Side-chain swaps in a minibinder against a Pedobacter DUF3606 domain-containing protein

The target is a DUF3606 domain-containing protein from Pedobacter.

Target sequence: MLRHTYYDPNETNMPENKLIDLQEYYEVEYWSKKFGVTPELLKRAVKESDSAVADEVEKYIRTKYA

Starting minibinder: SNMTKEEIKQALDKIAEKVKAKLAAGEITELDARNADKYKRVMIRYTEKGKLKAVINILEAQIKLEEGHPAMKDVVKDLKELLAALEA

Modelled complex:
């Protein structure tokens, strides 16, 4: 099955892919929706945490911006 | 660490050629290869920006992901060697 980069309610590949690529618009939308934050807050969290690893970015958001 | 940006990129490119060869040999799936390619592209981007802590964090995440994949053992070895060189 080809990996989907589109935001799609039926997609199964994004949970298995733990890396956030901010150059892909669909990932910005996917991860911001998943974390319940704006795209701008997501991008800030990636920059401030020095991490693109989804679990690390989510933890950073929850501890700094809860 | 004495690694330059050019040395880091060269190491990542060499690892990527191994992954490409494994895909061509049918040892991994296209999904496996696309995952590894994403890690490489993002690490190259952070290397160009001089954000070595981010590269280290991404390497650690890739090693954890790929350690469960028997066909990627030599790739994991190379990733660990790069990580050690960056942390030295």
């Amino acid at each position: 099955m080809l990996r989907h980069t589109y935001y799609d309610p039926n997609e199964t590949n994004m949970p298995e892919n733990k890396l956030i690529d901010l150059q892909e618009y669909y990932e910005v939308e996917y991860w911001s929706k998943k974390f319940g934050v704006t795209p701008e807050l997501l991008k800030r969290a990636v920059k401030e945490s020095d991490s693109a690893v989804a679990d690390e970015v989510e933890k950073y958001i929850r501890t700094k911006y809860a | 660490s004495n690694m330059t940006k050019e040395e880091i990129k060269q190491a990542l490119d060499k690892i990527a050629e191994k992954v490409k060869a494994k895909l061509a040999a049918g040892e991994i799936t296209e999904l496996d290869a696309r995952n590894a390619d994403k890690y490489k592209r993002v690490m190259i981007r952070y290397t160009e920006k001089g954000k070595l802590k981010a590269v280290i964090n991404i390497l650690e995440a890739q090693i954890k992901l790929e350690e469960g994949h028997p066909a990627m053992k030599d790739v994991v070895k190379d990733l660990k060697e790069l990580l050690a060189a960056l942390e030295a």

All structures and effects described here are computed predictions, and none has been confirmed by experiment.

1. The swap Leu31→Phe, in the binder's second helix, is predicted to be harmless, with no appreciable change. Leucine has no stable partner, whereas phenylalanine rests against target Tyr7 and Glu16. The added contact brings no evident benefit, and the starting design remains the incumbent, the best design so far.

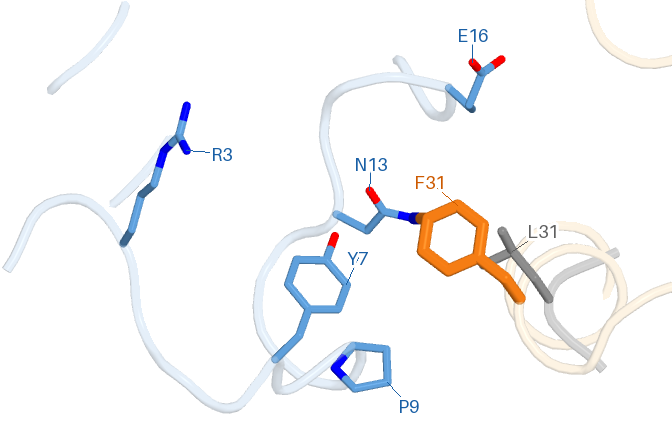
Leu31→Phe, with the old side chain in gray, the new one in orange and target residues, including Tyr7 and Glu16, in blue. Throughout, dashed lines are the polar contacts of just the one model drawn; a bond that most other predictions lack is treated as absent in the text.

2. Together, Leu31→His, Val42→Asn and Lys51→His are predicted to be harmful. Val42, in helix 2, lies against target Leu19 and Asp21, but asparagine keeps only Leu19. Both histidines merely graze the target. A polar amide probably suits the leucine less well than valine does, although the swaps are not separated.

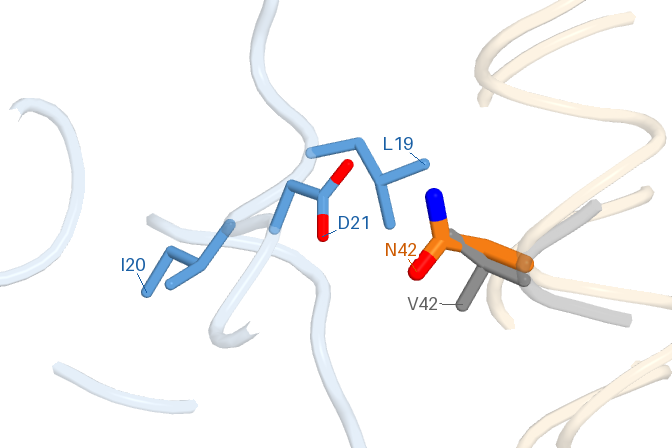
Val42→Asn beside target Leu19, Ile20 and Asp21.

3. Lys38→Leu, in helix 2, is predicted to be very harmful. The lysine hydrogen-bonds to target Asn17 and the Leu19 backbone, lies along Leu19 and forms a salt bridge with Glu27. The variant cannot be placed reliably on the target, plausibly because leucine offers neither the charge nor the hydrogen-bond donors.

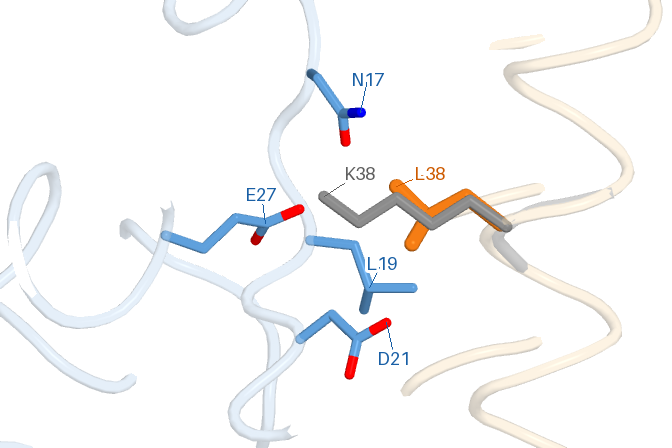
Lys38→Leu, laid onto the incumbent's pose, with target Asn17, Leu19 and Glu27.

4. A variant combining Leu31→Trp, Arg45→Ser and Ala54→Asn comes out as harmful in the prediction. Arg45, in helix 2, pairs with target Asp21 and touches Gln23, whereas neither Ser45 nor Asn54 holds a lasting contact. The binder shifts: its Trp31 and Asp32 engage target Arg3, while its Tyr46 and Ala61 leave target Ala52 and Val53. The new contacts apparently fail to repay the losses.

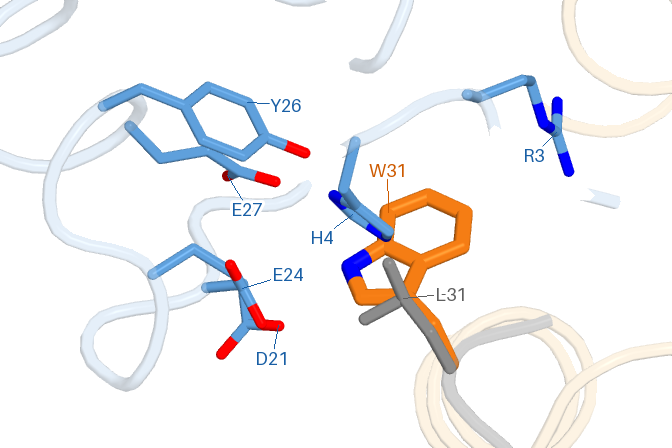
Leu31→Trp, with the old binder laid onto the new pose, near target Arg3 and His4.

5. The prediction for Val42→His is harmful. Histidine retains valine's contacts with target Leu19 and Asp21 and adds a hydrogen bond to the Ile20 backbone. However, the pose moves, and despite gains elsewhere, binder Arg45 loses target Asp21 and Gln23. The larger ring seems to win its hydrogen bond at the expense of a more valuable salt bridge.

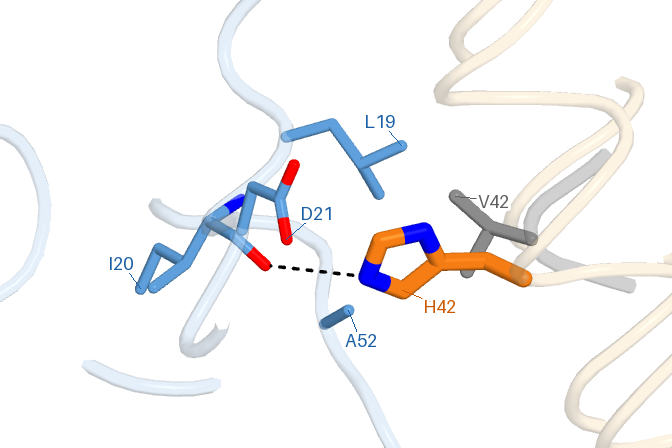
Val42→His among target Leu19, Ile20, Asp21 and Ala52.

6. Ile58→Ala, in helix 3, is predicted to be helpful. Isoleucine presses on target Leu19, while alanine only brushes Leu19 and Val53, and binder Lys53 now reaches target Asp50. Removing bulk may let the helix settle more comfortably against the target. This variant becomes the incumbent.

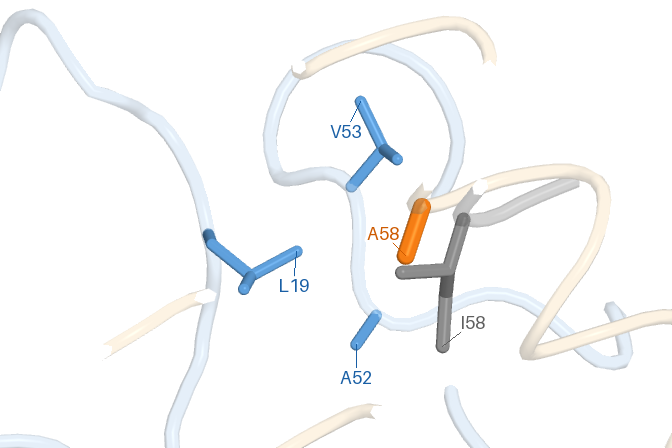
Ile58→Ala facing target Leu19, Ala52 and Val53.

7. Ala54→Phe, Asn57→Gly and Glu66→Gln, all in helix 3, are jointly predicted to be helpful. Where alanine scarcely reaches target Asp50, phenylalanine covers Val46, Asp50 and Ser51. Glycine gives up a hydrogen bond to the target's Asp50 backbone, and position 66 has no regular partner either way. Binder Ala58 closes onto target Leu19 as binder Tyr46 leaves target Ala52. The broad aromatic contact is a likely contributor, but its share is not isolated. All three swaps are carried forward.

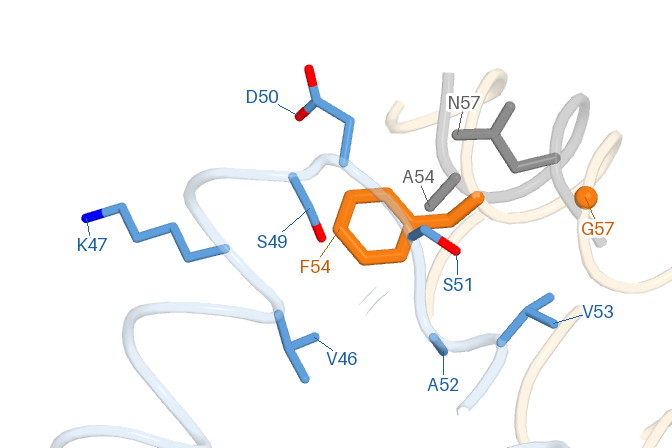
Ala54→Phe and Asn57→Gly beside target Val46, Asp50, Ser51 and Val53.

8. The combination of Arg45→Ser, Ala58→Leu and Leu65→Tyr is predicted to be severely harmful. In the incumbent, Arg45 pairs with target Asp21, Ala58 meets target Leu19, and Leu65 in helix 3 lies against target Glu16 and Asn17. No dependable arrangement emerges for the variant, so lost charge pairing and added bulk are only possible causes.

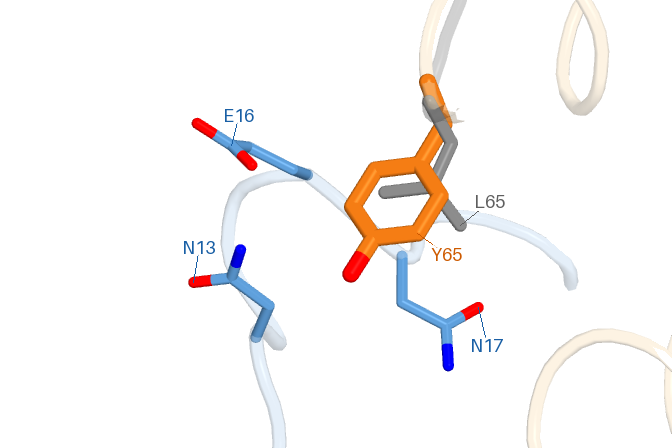
Leu65→Tyr, laid onto the incumbent's pose, with target Asn13, Glu16 and Asn17.

9. With Leu31→Ser, Tyr39→Gln and Gly57→Ala, the predicted effect is strongly harmful. Serine drops the contact that Leu31 makes with target Glu11 in this incumbent, and Ala57 only skims the target around Asp50 and Val53. Gln39, in helix 2, still meets target Leu19 as tyrosine does, but binder Lys38 no longer lies against that leucine. Poorer burial of Leu19 may contribute, though no single swap can be blamed.

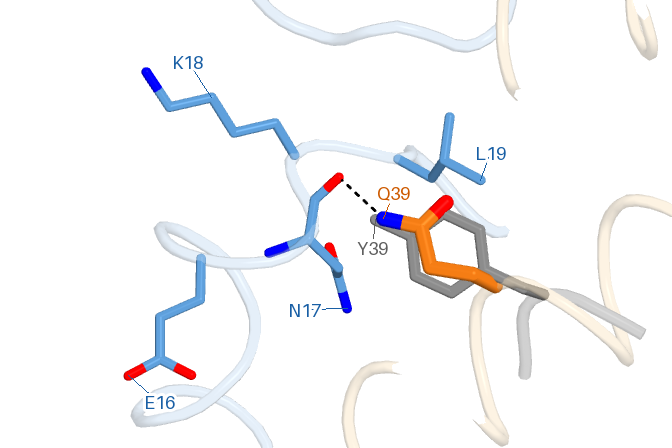
Tyr39→Gln near target Glu16, Asn17, Lys18 and Leu19.

10. On its own, Arg45→Thr is predicted to be very harmful. The salt bridge to target Asp21 disappears, and only a glancing contact with Gln23 survives. Threonine is short and neutral, which suggests that this site needs arginine's reach, its positive charge, or both.

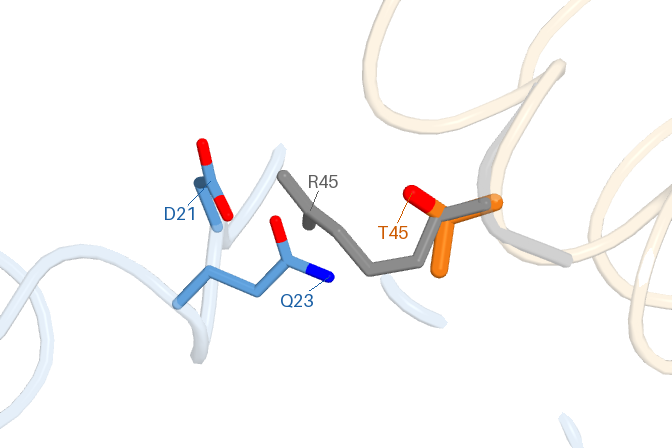
Arg45→Thr opposite target Asp21 and Gln23.

11. Lys38→Asn, Lys53→Met and Phe54→Arg make a variant predicted to be highly harmful. Its position on the target is uncertain, so new contacts cannot be read. The swaps remove the lysine that pairs with target Glu27, the lysine beside Asp50 and the ring over Val46. The first loss echoes variant 3, but any of them could matter.

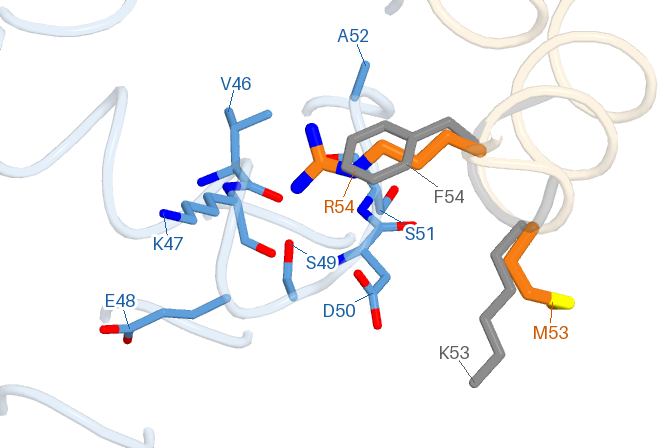
Phe54→Arg and Lys53→Met, laid onto the incumbent's pose, with target Val46, Asp50 and Ser51.

12. Applied together, Arg45→Glu, Lys53→Arg and Gly57→Tyr are predicted to be very harmful. No trustworthy complex is obtained. In the incumbent's pose, glutamate would face target Asp21 with a like charge, turning attraction into repulsion. Tyrosine might also crowd the space by target Val53, which glycine hardly occupies.

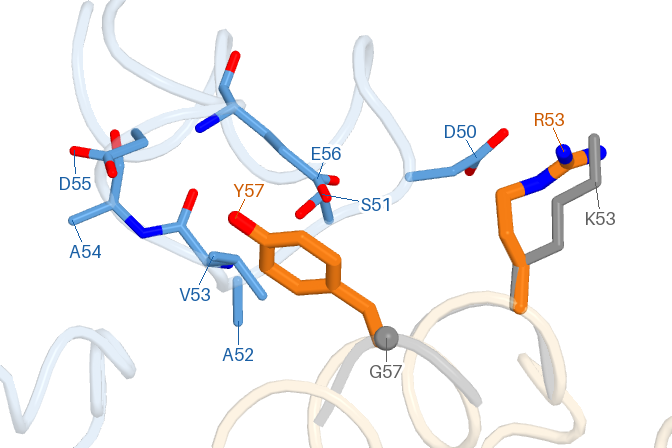
Lys53→Arg and Gly57→Tyr, laid onto the incumbent's pose, with target Asp50, Val53 and Glu56.

13. Tyr39→Trp is predicted to be harmful. Tyrosine sits against target Leu19, whereas tryptophan makes only marginal contact with it. The larger ring system presumably cannot adopt the same fit, so aromatic character alone seems insufficient here.

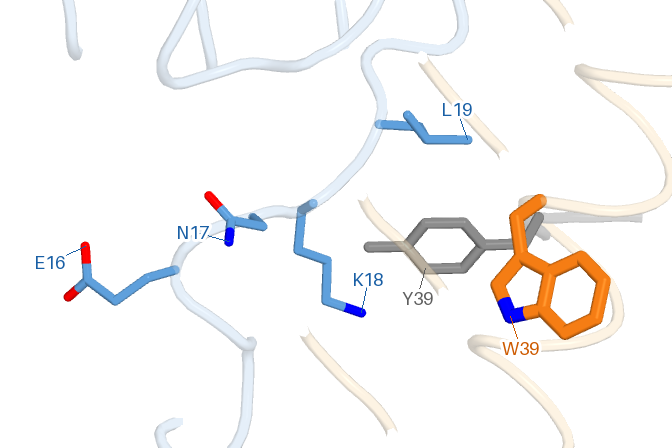
Tyr39→Trp beside target Asn17, Lys18 and Leu19.

14. For Phe54→Trp, the predicted effect is severely harmful. Tryptophan keeps target Val46 and Asp50, exchanges Ser51 for Ala52 and adds a hydrogen bond to Asp50. These contacts do not explain so large a penalty, though the site may be sensitive to ring shape.

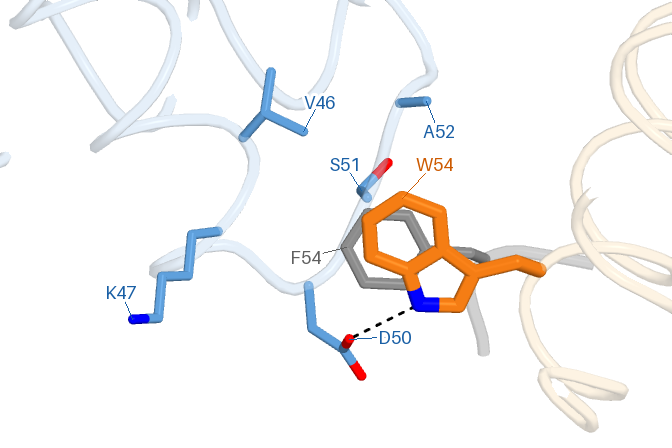
Phe54→Trp with target Val46, Asp50, Ser51 and Ala52.

15. The set Lys53→Arg, Phe54→Leu and Leu65→Val is predicted to be strongly harmful. Arginine preserves the contact with target Asp50. Leu54 touches target Asp50, Ser51 and Ala52 but misses Val46, and Val65 withdraws from target Glu16 and Asn17, just grazing Pro15. Both smaller side chains may leave helix 3 less well seated.

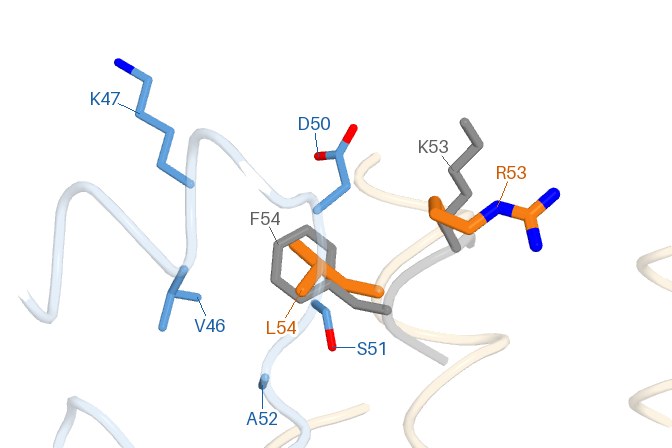
Phe54→Leu and Lys53→Arg near target Val46, Asp50, Ser51 and Ala52.

16. Taken alone, Arg45→Ser is predicted to be very harmful. Serine hydrogen-bonds to target Gln23 but forfeits the salt bridge with Asp21. As with threonine, a small polar group appears to be no substitute for the charge pair.

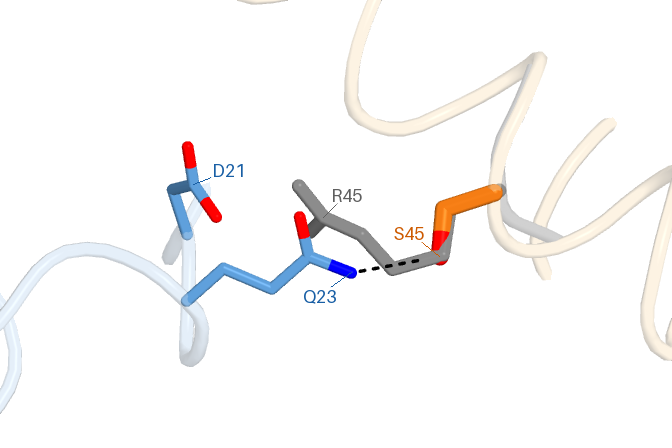
Arg45→Ser opposite target Asp21 and Gln23.

17. Asp37→Arg, Gly57→Asn and Glu60→Arg are predicted to be helpful as a group. The restored Asn57 hydrogen-bonds to the backbone of target Asp50 and rests on Ser51, while binder Ala58 eases away from target Leu19. Positions 37 and 60 have no persistent target contact before or after. The gain could come from the asparagine, from longer-range attraction between the arginines and this acidic face of the target, or from both. The variant becomes the incumbent.

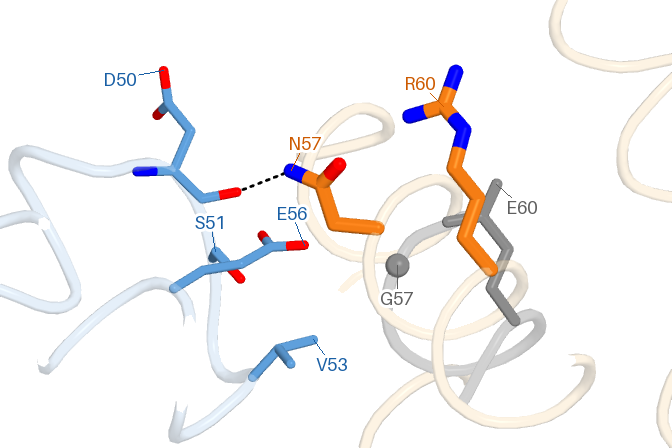
Gly57→Asn and Glu60→Arg with target Asp50, Ser51, Val53 and Glu56.

18. Arg45→Thr, Asn57→Phe and Leu65→His are together predicted to be highly harmful. The variant has no well-defined placement. Threonine cannot form the salt bridge to target Asp21, and phenylalanine cannot supply asparagine's hydrogen bond to the Asp50 backbone. Binder Leu65 touches the target only lightly in this incumbent. Variant 10 suggests that the threonine alone could account for much of the damage.

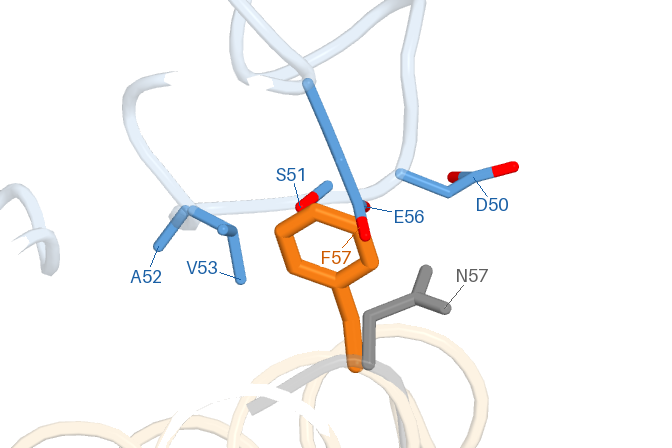
Asn57→Phe, laid onto the incumbent's pose, with target Asp50, Ser51 and Val53.

The best design overall is variant 17, which is predicted to be far better than the start and has a confidently modelled interface. It carries Asp37→Arg, Ala54→Phe, Ile58→Ala, Glu60→Arg and Glu66→Gln, with position 57 back at asparagine.

Final minibinder: SNMTKEEIKQALDKIAEKVKAKLAAGEITELDARNARKYKRVMIRYTEKGKLKFVINALRAQIKLQEGHPAMKDVVKDLKELLAALEA

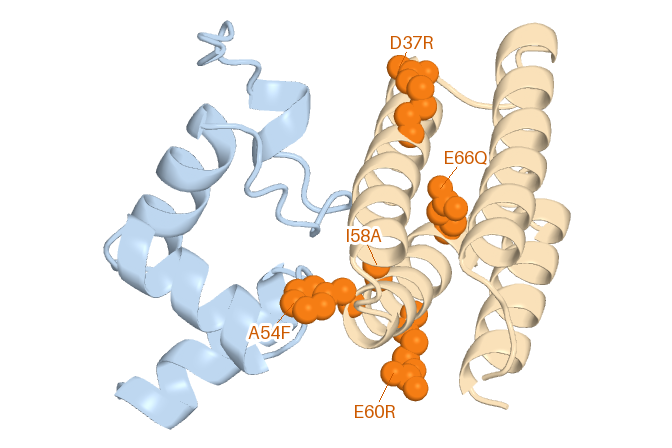
The final complex, with the target in pale blue, the binder in pale orange and side chains that differ from the start as orange spheres.

The predictions favor a binder that surrounds target Leu19 and pairs with the acidic residues nearby. On helix 2, this means long, positive side chains: Lys38 for target Glu27, Asn17 and the Leu19 backbone, and Arg41 and Arg45 for target Asp21. Compact Val42 and the ring of Tyr39 cover the leucine, while Asn35 hydrogen-bonds to target Asn17. On helix 3, the favored pattern is Phe54 over target Val46, Asp50 and Ser51, Lys53 and Asn57 at target Asp50, a small residue at 58, and Ala61 against target Val53. Binder Asn35, Arg41 and Ala61 are never varied, so their roles rest on modelled contacts alone.

The predictions disfavor removing the positive side chain at binder position 38 or 45, placing asparagine or histidine at 42, and enlarging the ring at 39 or 54 to tryptophan. An extra contact or hydrogen bond is no assurance of a predicted gain, particularly when it comes at the cost of a salt bridge.